# Mutating a nanobody against an SRPBCC domain-containing protein

The target was an SRPBCC domain-containing protein from Bacteroidota.

Target sequence: MQLTEFTKIEHFHVPAKKVYSSWLNSNKHSEMTGGEAEIEPKINSEFTAWDGYISGKIIELEEDHLIVMQWRTDEFDEEDEDSLVTIQLTPTEDGCELTLIHQNIPANQPDYNIGWTEHYFKPMKEYFQS

Starting nanobody, numbered sequentially along its chain: QVQLVESGGGLVQAGGSLRLSCAASGFTVSSYSMAWYRQAPGKEREWVAAIRRRRGTIKYADSVKGRFTISRDNAKNTVYLQMNSLKPEDTAVYYCYVMKYDKYWGQGTQVTVSA

Modelled complex:
Amino acid sequence: MQLTEFTKIEHFHVPAKKVYSSWLNSNKHSEMTGGEAEIEPKINSEFTAWDGYISGKIIELEEDHLIVMQWRTDEFDEEDEDSLVTIQLTPTEDGCELTLIHQNIPANQPDYNIGWTEHYFKPMKEYFQS
Amino acid sequence: QVQLVESGGGLVQAGGSLRLSCAASGFTVSSYSMAWYRQAPGKEREWVAAIRRRRGTIKYADSVKGRFTISRDNAKNTVYLQMNSLKPEDTAVYYCYVMKYDKYWGQGTQVTVSA
Repeated sequence: MQLTEFTKIEHFHVPAKKVYSSWLNSNKHSEMTGGEAEIEPKINSEFTAWDGYISGKIIELEEDHLIVMQWRTDEFDEEDEDSLVTIQLTPTEDGCELTLIHQNIPANQPDYNIGWTEHYFKPMKEYFQS
Repeated sequence: QVQLVESGGGLVQAGGSLRLSCAASGFTVSSYSMAWYRQAPGKEREWVAAIRRRRGTIKYADSVKGRFTISRDNAKNTVYLQMNSLKPEDTAVYYCYVMKYDKYWGQGTQVTVSA
């Protein structure tokens, strides 16, 4: 079993608090991506995003700067263990820096590196700029 | 390669029923979460119902809960939306939808509910 991982860094022109709270709010998460999400800021709670394509479980939270999630998509096989997604938010002079670390990705998955850009970071930048 | 084709729309009196079908090709409907959306004139597209891959979990928008039923027939590779007790405010184009790494939409089917 071969697992992969990657790291992405992205900058937003809003405070870390706004990115954190929007990620963990069902309505705001849905608005910023365009896909329906169900998520709440509670450790051990299960979440869905992108109309159920993404599902997982929140395993660690630090207000305004850390979200750690077990994470999978409909592309995972039933016997695949969840991957791990870590979102770190660091304040900057004109907003915040988001570091995404995606670990334990099963073999034969689509390119989630590009997927994070196209389905999360691009629409998030549009959402926070308006 | 992924295609979604909706059918079953039409004109119906308030209180009536319609059953929408979404025939899928290029993937197996049981392997992905699928949804129905609708768009009324001059409004944004809104989510109506979803049937999720895992355990077939089903969810509905509050405005349709108790009146609409989403289901799927794996042998026919088809998802359905049974719409009962229809109201004029249900008038919209209804779209079948799947997220399979990218977003895929059907062409839509018109539902018109007259008073």

All structures and effects on binding described here were computed, not measured.

## Step 1: Y97W+K103Q

The modelled interface improved with the CDR3 double mutation Y97W+K103Q. Y97 had rested against the target's D51, and the larger tryptophan reached both D51 and its neighbor W50. Glutamine at 103 lay against target W50, as lysine had. Elsewhere, nanobody Y32 gained contact with target Y53, framework W47 a hydrogen bond to target D51, and nanobody R52 a salt bridge to target E38.

The broader aromatic ring may have seated the nanobody better, but neither mutation was tried alone, so the credit belonged to the pair. This variant became the incumbent, the best design so far and the basis for the next mutation.

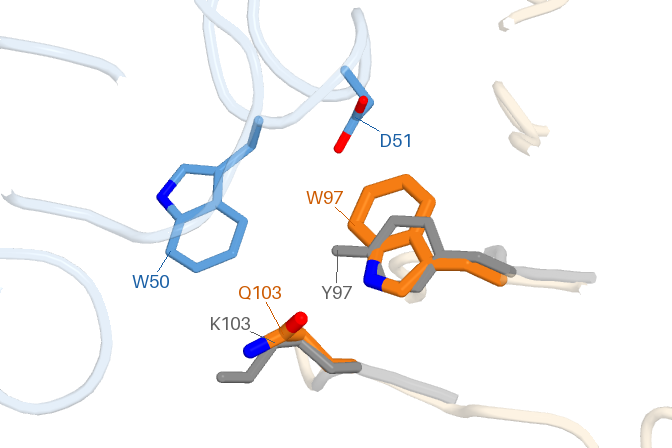
Y97W+K103Q beside target W50 and D51, with old side chains in gray, new ones in orange and target residues in blue. Only one of the repeated predictions is pictured each time, with dashes for its possible hydrogen bonds; the discussion ignores those that don't recur across predictions.

## Step 2: R52Y

R52Y, in CDR2, was predicted to weaken binding greatly. The arginine had formed a salt bridge with target E38, hydrogen-bonded to target T48 and lain against T48 and G52. The variant could not be placed reliably on the target, so the tyrosine's contacts were unknown. A neutral ring cannot form a salt bridge, which may have mattered in this incumbent. The mutation was set aside.

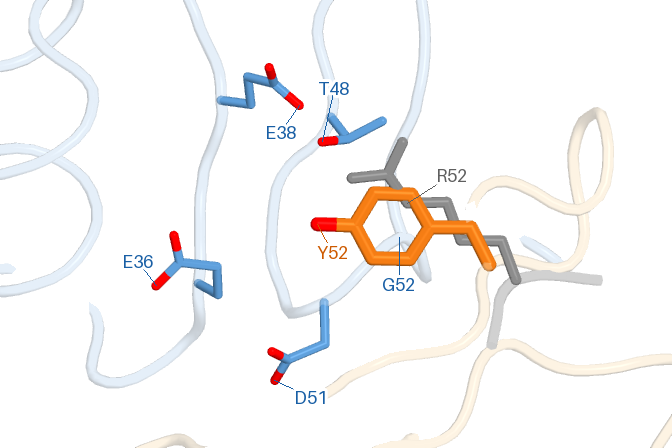
R52Y with target E36, E38, T48, D51 and G52.

## Step 3: M99K

Predicted affinity was far lower with M99K in CDR3, and the incumbent stood. Methionine had nestled among the rings of the target's W50, Y53 and H119, whereas lysine gave no dependable binding geometry. Both side chains are long and flexible, but lysine ends in a charge that was probably costly to bury there.

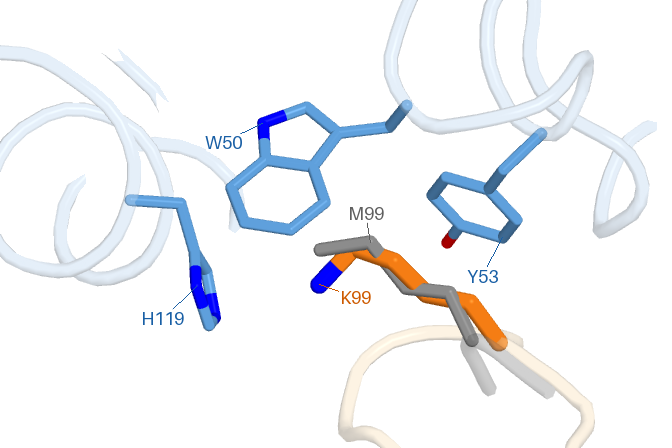
M99K with target W50, Y53 and H119.

## Step 4: Y101E+D102V

The CDR3 pair Y101E+D102V was computed to be strongly unfavorable and was discarded. Y101 had lain against target P110, D111 and G115 and hydrogen-bonded to the backbone of the latter two, while its own backbone bonded to target Y53, E75 and H119. Nanobody D102 had also hydrogen-bonded to H119.

No trustworthy model of the new complex emerged. Glutamate put a negative charge in place of a ring near acidic target residues, and valine's side chain cannot hydrogen-bond, so either mutation could have been responsible.

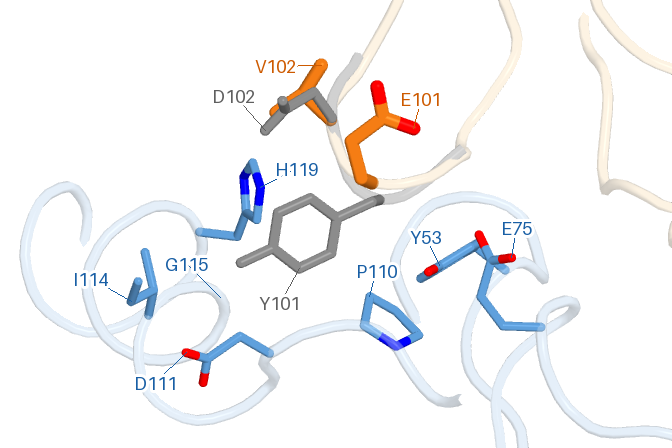
Y101E+D102V laid onto the incumbent's pose, with target Y53, E75, P110, D111, I114, G115 and H119.

## Step 5: S31Y

The modelled interface deteriorated sharply with S31Y in CDR1, so serine stayed. It had only grazed target D74, yet the tyrosine variant had no well-defined position on the target. So slight a contact did not explain so large an effect.

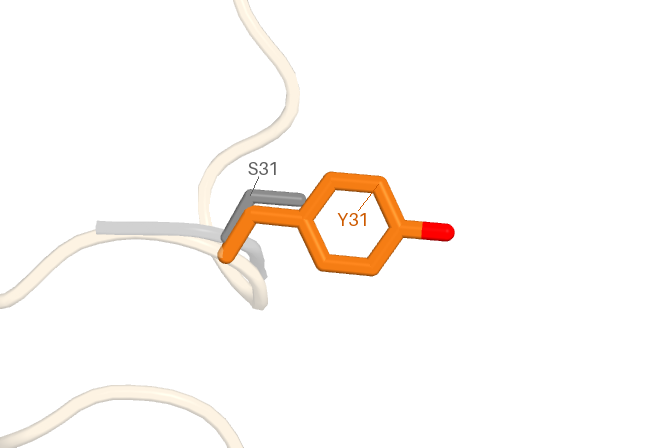
Close-up of S31Y, with no target residue near enough to be drawn.

## Step 6: Y101R

Y101R gave a much lower predicted affinity and was not kept. A positive charge might seem a good match for the target's nearby D111 and E75, but the tyrosine's network of contacts gave way to an uncertain placement of the whole nanobody. This single mutation suggested that the fit of the tyrosine against target P110, D111 and G115 mattered more than complementary charge.

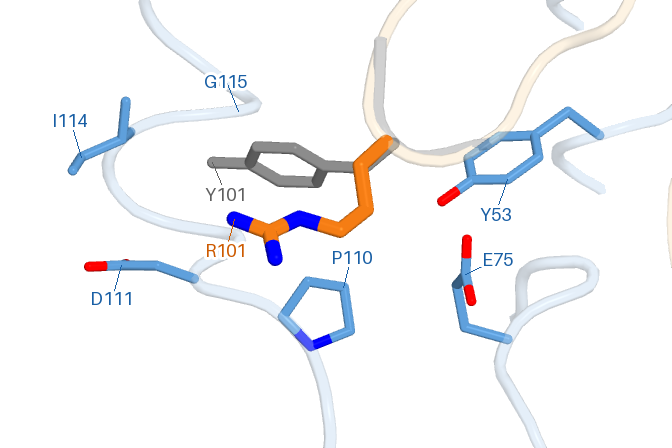
Y101R superimposed on the incumbent's pose, with target Y53, E75, P110, D111, I114 and G115.

## Step 7: R53K+M99K

Together, R53K+M99K were predicted to weaken binding severely, leaving the incumbent unchanged. In CDR2, R53 had leaned on target D74 and hydrogen-bonded to the backbone of target D74 and F76, an arrangement suited to arginine's several donors. Contacts could not be assigned to either lysine. Because M99K had been very unfavorable alone, this step revealed little about R53K itself.

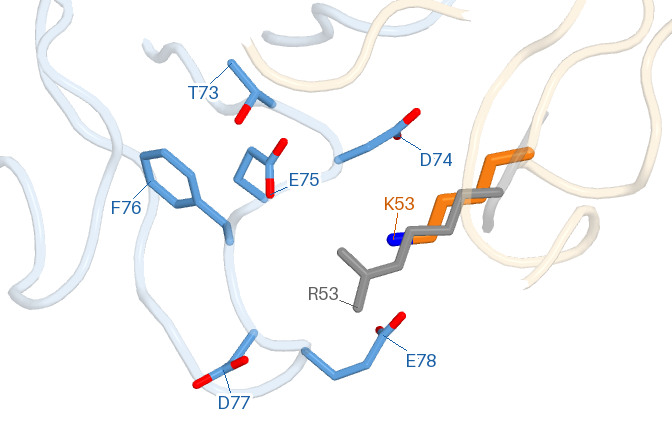
R53K with the target stretch from T73 to E78.

## Step 8: S33N

S33N, in CDR1, was computed to be highly unfavorable and was dropped. The serine had sat against target G52, hydrogen-bonding to its backbone, and had bonded to target D74 through both side chain and backbone. With asparagine, the bound arrangement was unresolved. Asparagine is also polar, so the likelier problem was its greater size at a closely fitted site.

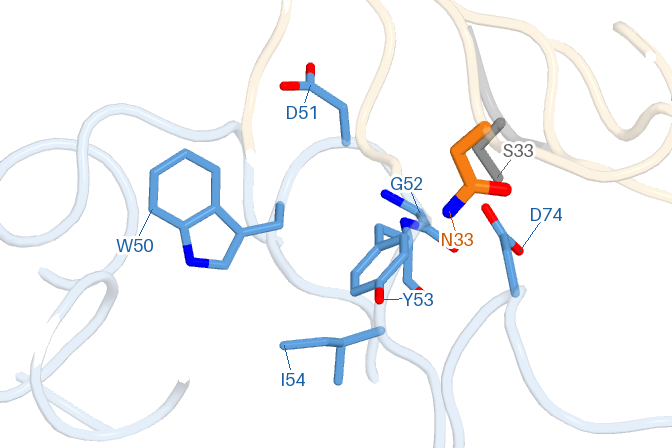
S33N laid onto the incumbent's pose, with target W50, D51, G52, Y53, I54 and D74.

## Step 9: R54E

Predicted affinity was higher with the CDR2 charge reversal R54E. The arginine had been close to the target's R72, putting two positive charges together. Glutamate made no persistent contact with the target, so the gain probably came from relieving repulsion, without any new bond. R54E joined Y97W+K103Q in the incumbent.

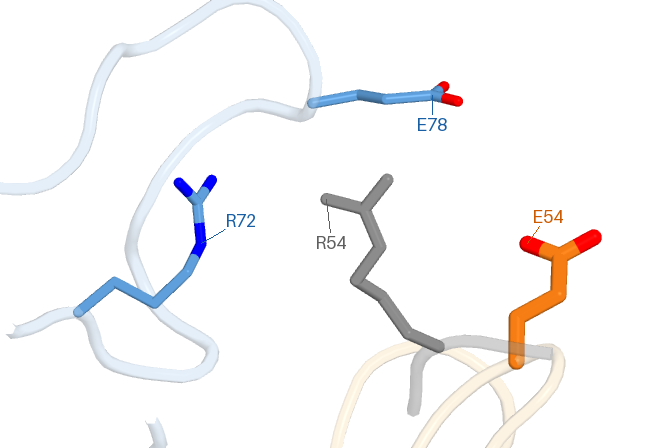
R54E with target R72 and E78.

## Step 10: Y32R

With Y32R in CDR1, the modelled interface deteriorated. Tyrosine had lain against target Y53, D74 and E75 and hydrogen-bonded to E75. Arginine exchanged these contacts for a salt bridge to E75, and the backbone of nanobody Y101 lost its hydrogen bond to target Y53. The charge pair apparently did not make up for the ring's packing, and Y32 was retained.

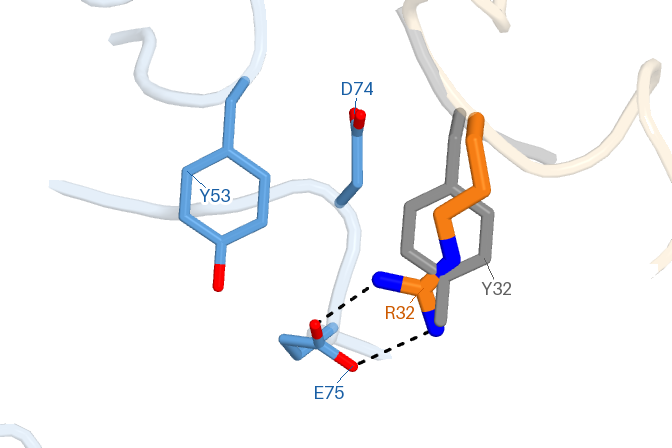
Y32R with target Y53, D74 and E75.

## Step 11: Y32D+R52S

Y32D+R52S lowered predicted affinity steeply and was rejected. The variant yielded no credible complex. Aspartate removed the ring at 32 and could have been repelled by target D74 and E75. Serine was perhaps too short to reach target T48 and G52, where packing was all that remained of R52's contacts in this incumbent. The two effects could not be separated.

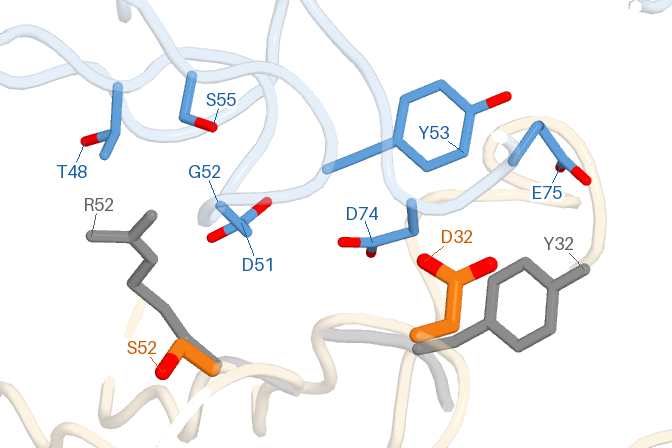
Y32D+R52S overlaid on the incumbent's pose, with target T48, D51, G52, Y53, S55, D74 and E75.

## Step 12: Y32H+Y101H

Y32H+Y101H was predicted to weaken binding, and both tyrosines stayed. H32 preserved the contacts with target D74 and E75, including the hydrogen bond, but no longer reached target Y53. H101 kept only its contact with target P110 and its backbone bond to E75. Elsewhere, nanobody K100 gained a salt bridge to target E75, while nanobody E54 came near the like-charged target E78. The smaller rings seemed to be only partial substitutes, though the cost of each was unknown.

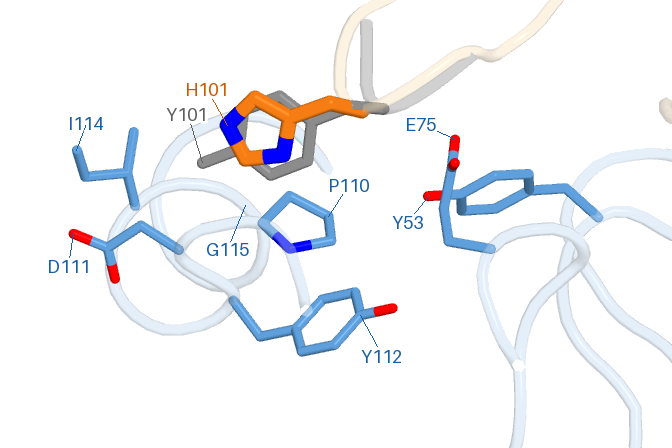
Y101H with target Y53, E75, P110, D111, Y112, I114 and G115.

## Step 13: Q103H

The CDR3 mutation Q103H was computed to be very unfavorable, so glutamine remained. It had rested on target W50, as had the original lysine, while histidine left the nanobody's placement in doubt. A flexible chain may fit here better than a rigid ring, but that contact alone did not account for the size of the loss.

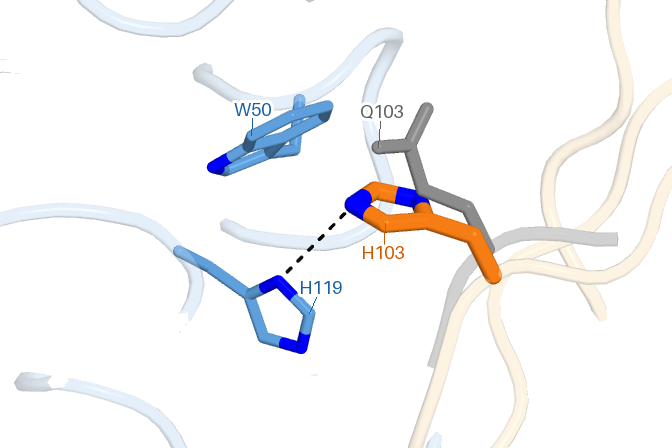
Q103H with target W50 and H119.

## Step 14: R52Y

Tried on the incumbent that now carried R54E, R52Y was predicted to strengthen binding and was adopted. Here arginine had merely lain against target T48 and G52. Tyrosine kept both contacts, extended the packing to target D51 and hydrogen-bonded to T48.

The same mutation had been strongly unfavorable in step 2, and the two parent designs differed only at position 54. In the earlier one, R52 had a salt bridge to target E38 and a hydrogen bond to T48, so replacing it may have cost more. A mutation's outcome can depend on its neighbors, which makes it worth retesting after a nearby change.

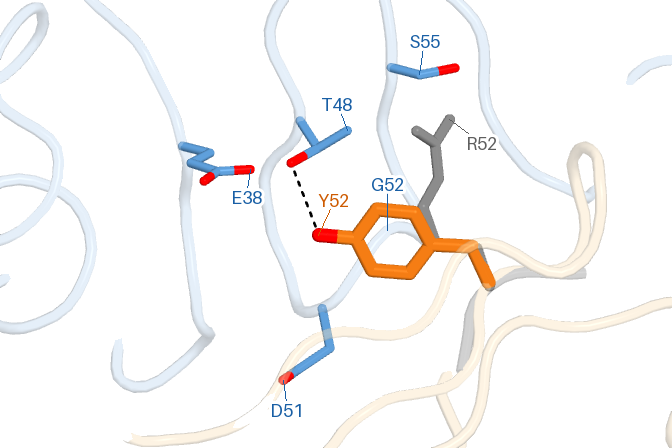
R52Y with target E38, T48, D51, G52 and S55.

## Step 15: G56N

Predicted affinity was essentially unchanged by G56N in CDR2. Neither glycine nor asparagine made a lasting contact with the target, consistent with a position outside the interface. The incumbent kept its glycine.

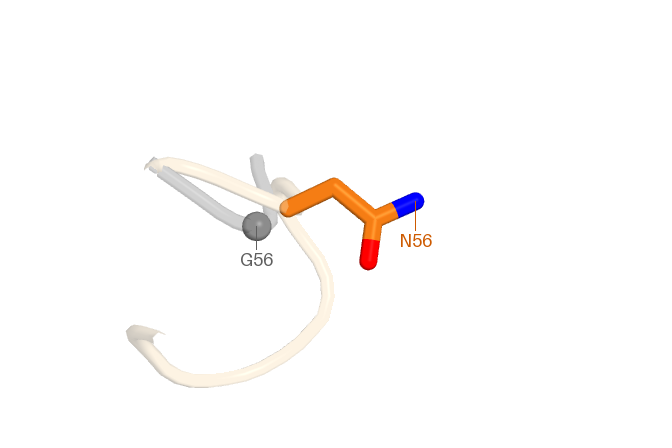
Close-up of G56N, with no target residue within drawing range.

## Step 16: S33L

The modelled interface deteriorated drastically with S33L, and the mutation was not carried forward. No reliable bound structure was obtained. Leucine is bulkier than serine and lacks the hydroxyl that had bonded to target G52 and D74. Together with S33N, this suggested that the site had room only for a small side chain.

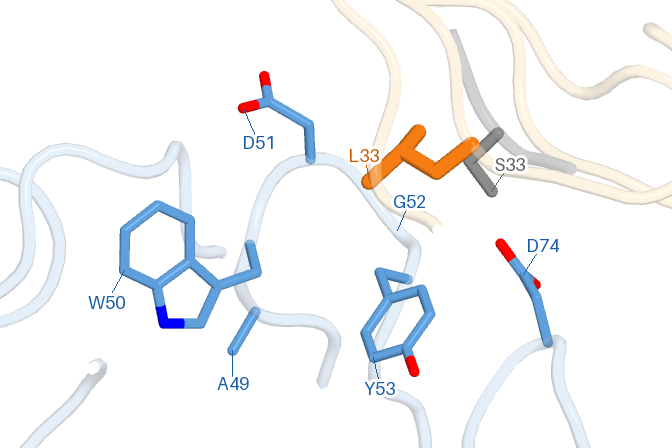
S33L laid onto the incumbent's pose, with target A49, W50, D51, G52, Y53 and D74.

## The final design: R52Y+R54E+Y97W+K103Q

The best design overall was the incumbent from step 14. Its predicted affinity was far higher than that of the starting nanobody, and its interface was modelled with confidence.

Final sequence: QVQLVESGGGLVQAGGSLRLSCAASGFTVSSYSMAWYRQAPGKEREWVAAIYRERGTIKYADSVKGRFTISRDNAKNTVYLQMNSLKPEDTAVYYCWVMKYDQYWGQGTQVTVSA

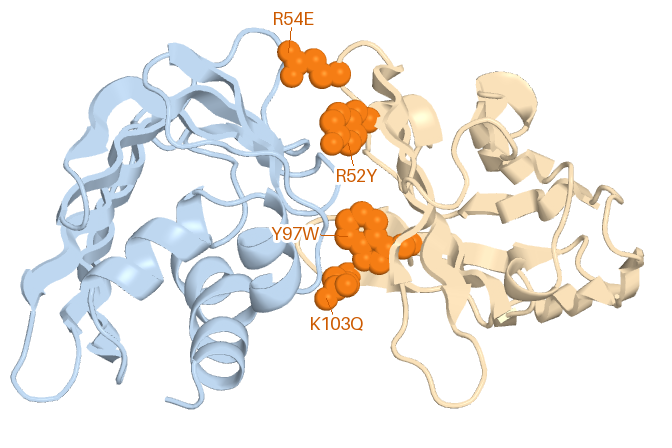
The whole final complex, with the target in pale blue, the nanobody in pale orange and side chains that differ from the start as orange spheres.

## What this target wants from a binder

The predictions favored aromatic and nonpolar side chains around the target's T48 to Y53 segment. Nanobody W97 covered target W50 and D51, with Q103 also against W50, and nanobody M99 lay among target W50, Y53 and H119. Nanobody Y52 covered target T48, D51 and G52, but was favored only alongside E54, which removed a positive charge near target R72. Tyrosine was also preferred at nanobody position 32, against target D74 and E75, and at 101, against target P110, D111 and G115.

Polar contacts completed the modelled interface. The nanobody's small S33 bonded to target G52 and D74. Its Y37 and W47 bonded to target D51, its R53 to the backbone of target D74 and F76, its K59 to target E38 and its D102 to target H119, although none of these five was mutated alone.

The predictions disfavored larger side chains at nanobody positions 31 and 33, lysine at 99, histidine at 103 and charged replacements for the tyrosines at 32 and 101. Even on this acidic surface, they favored well-fitted rings and hydrogen bonds over added positive charge.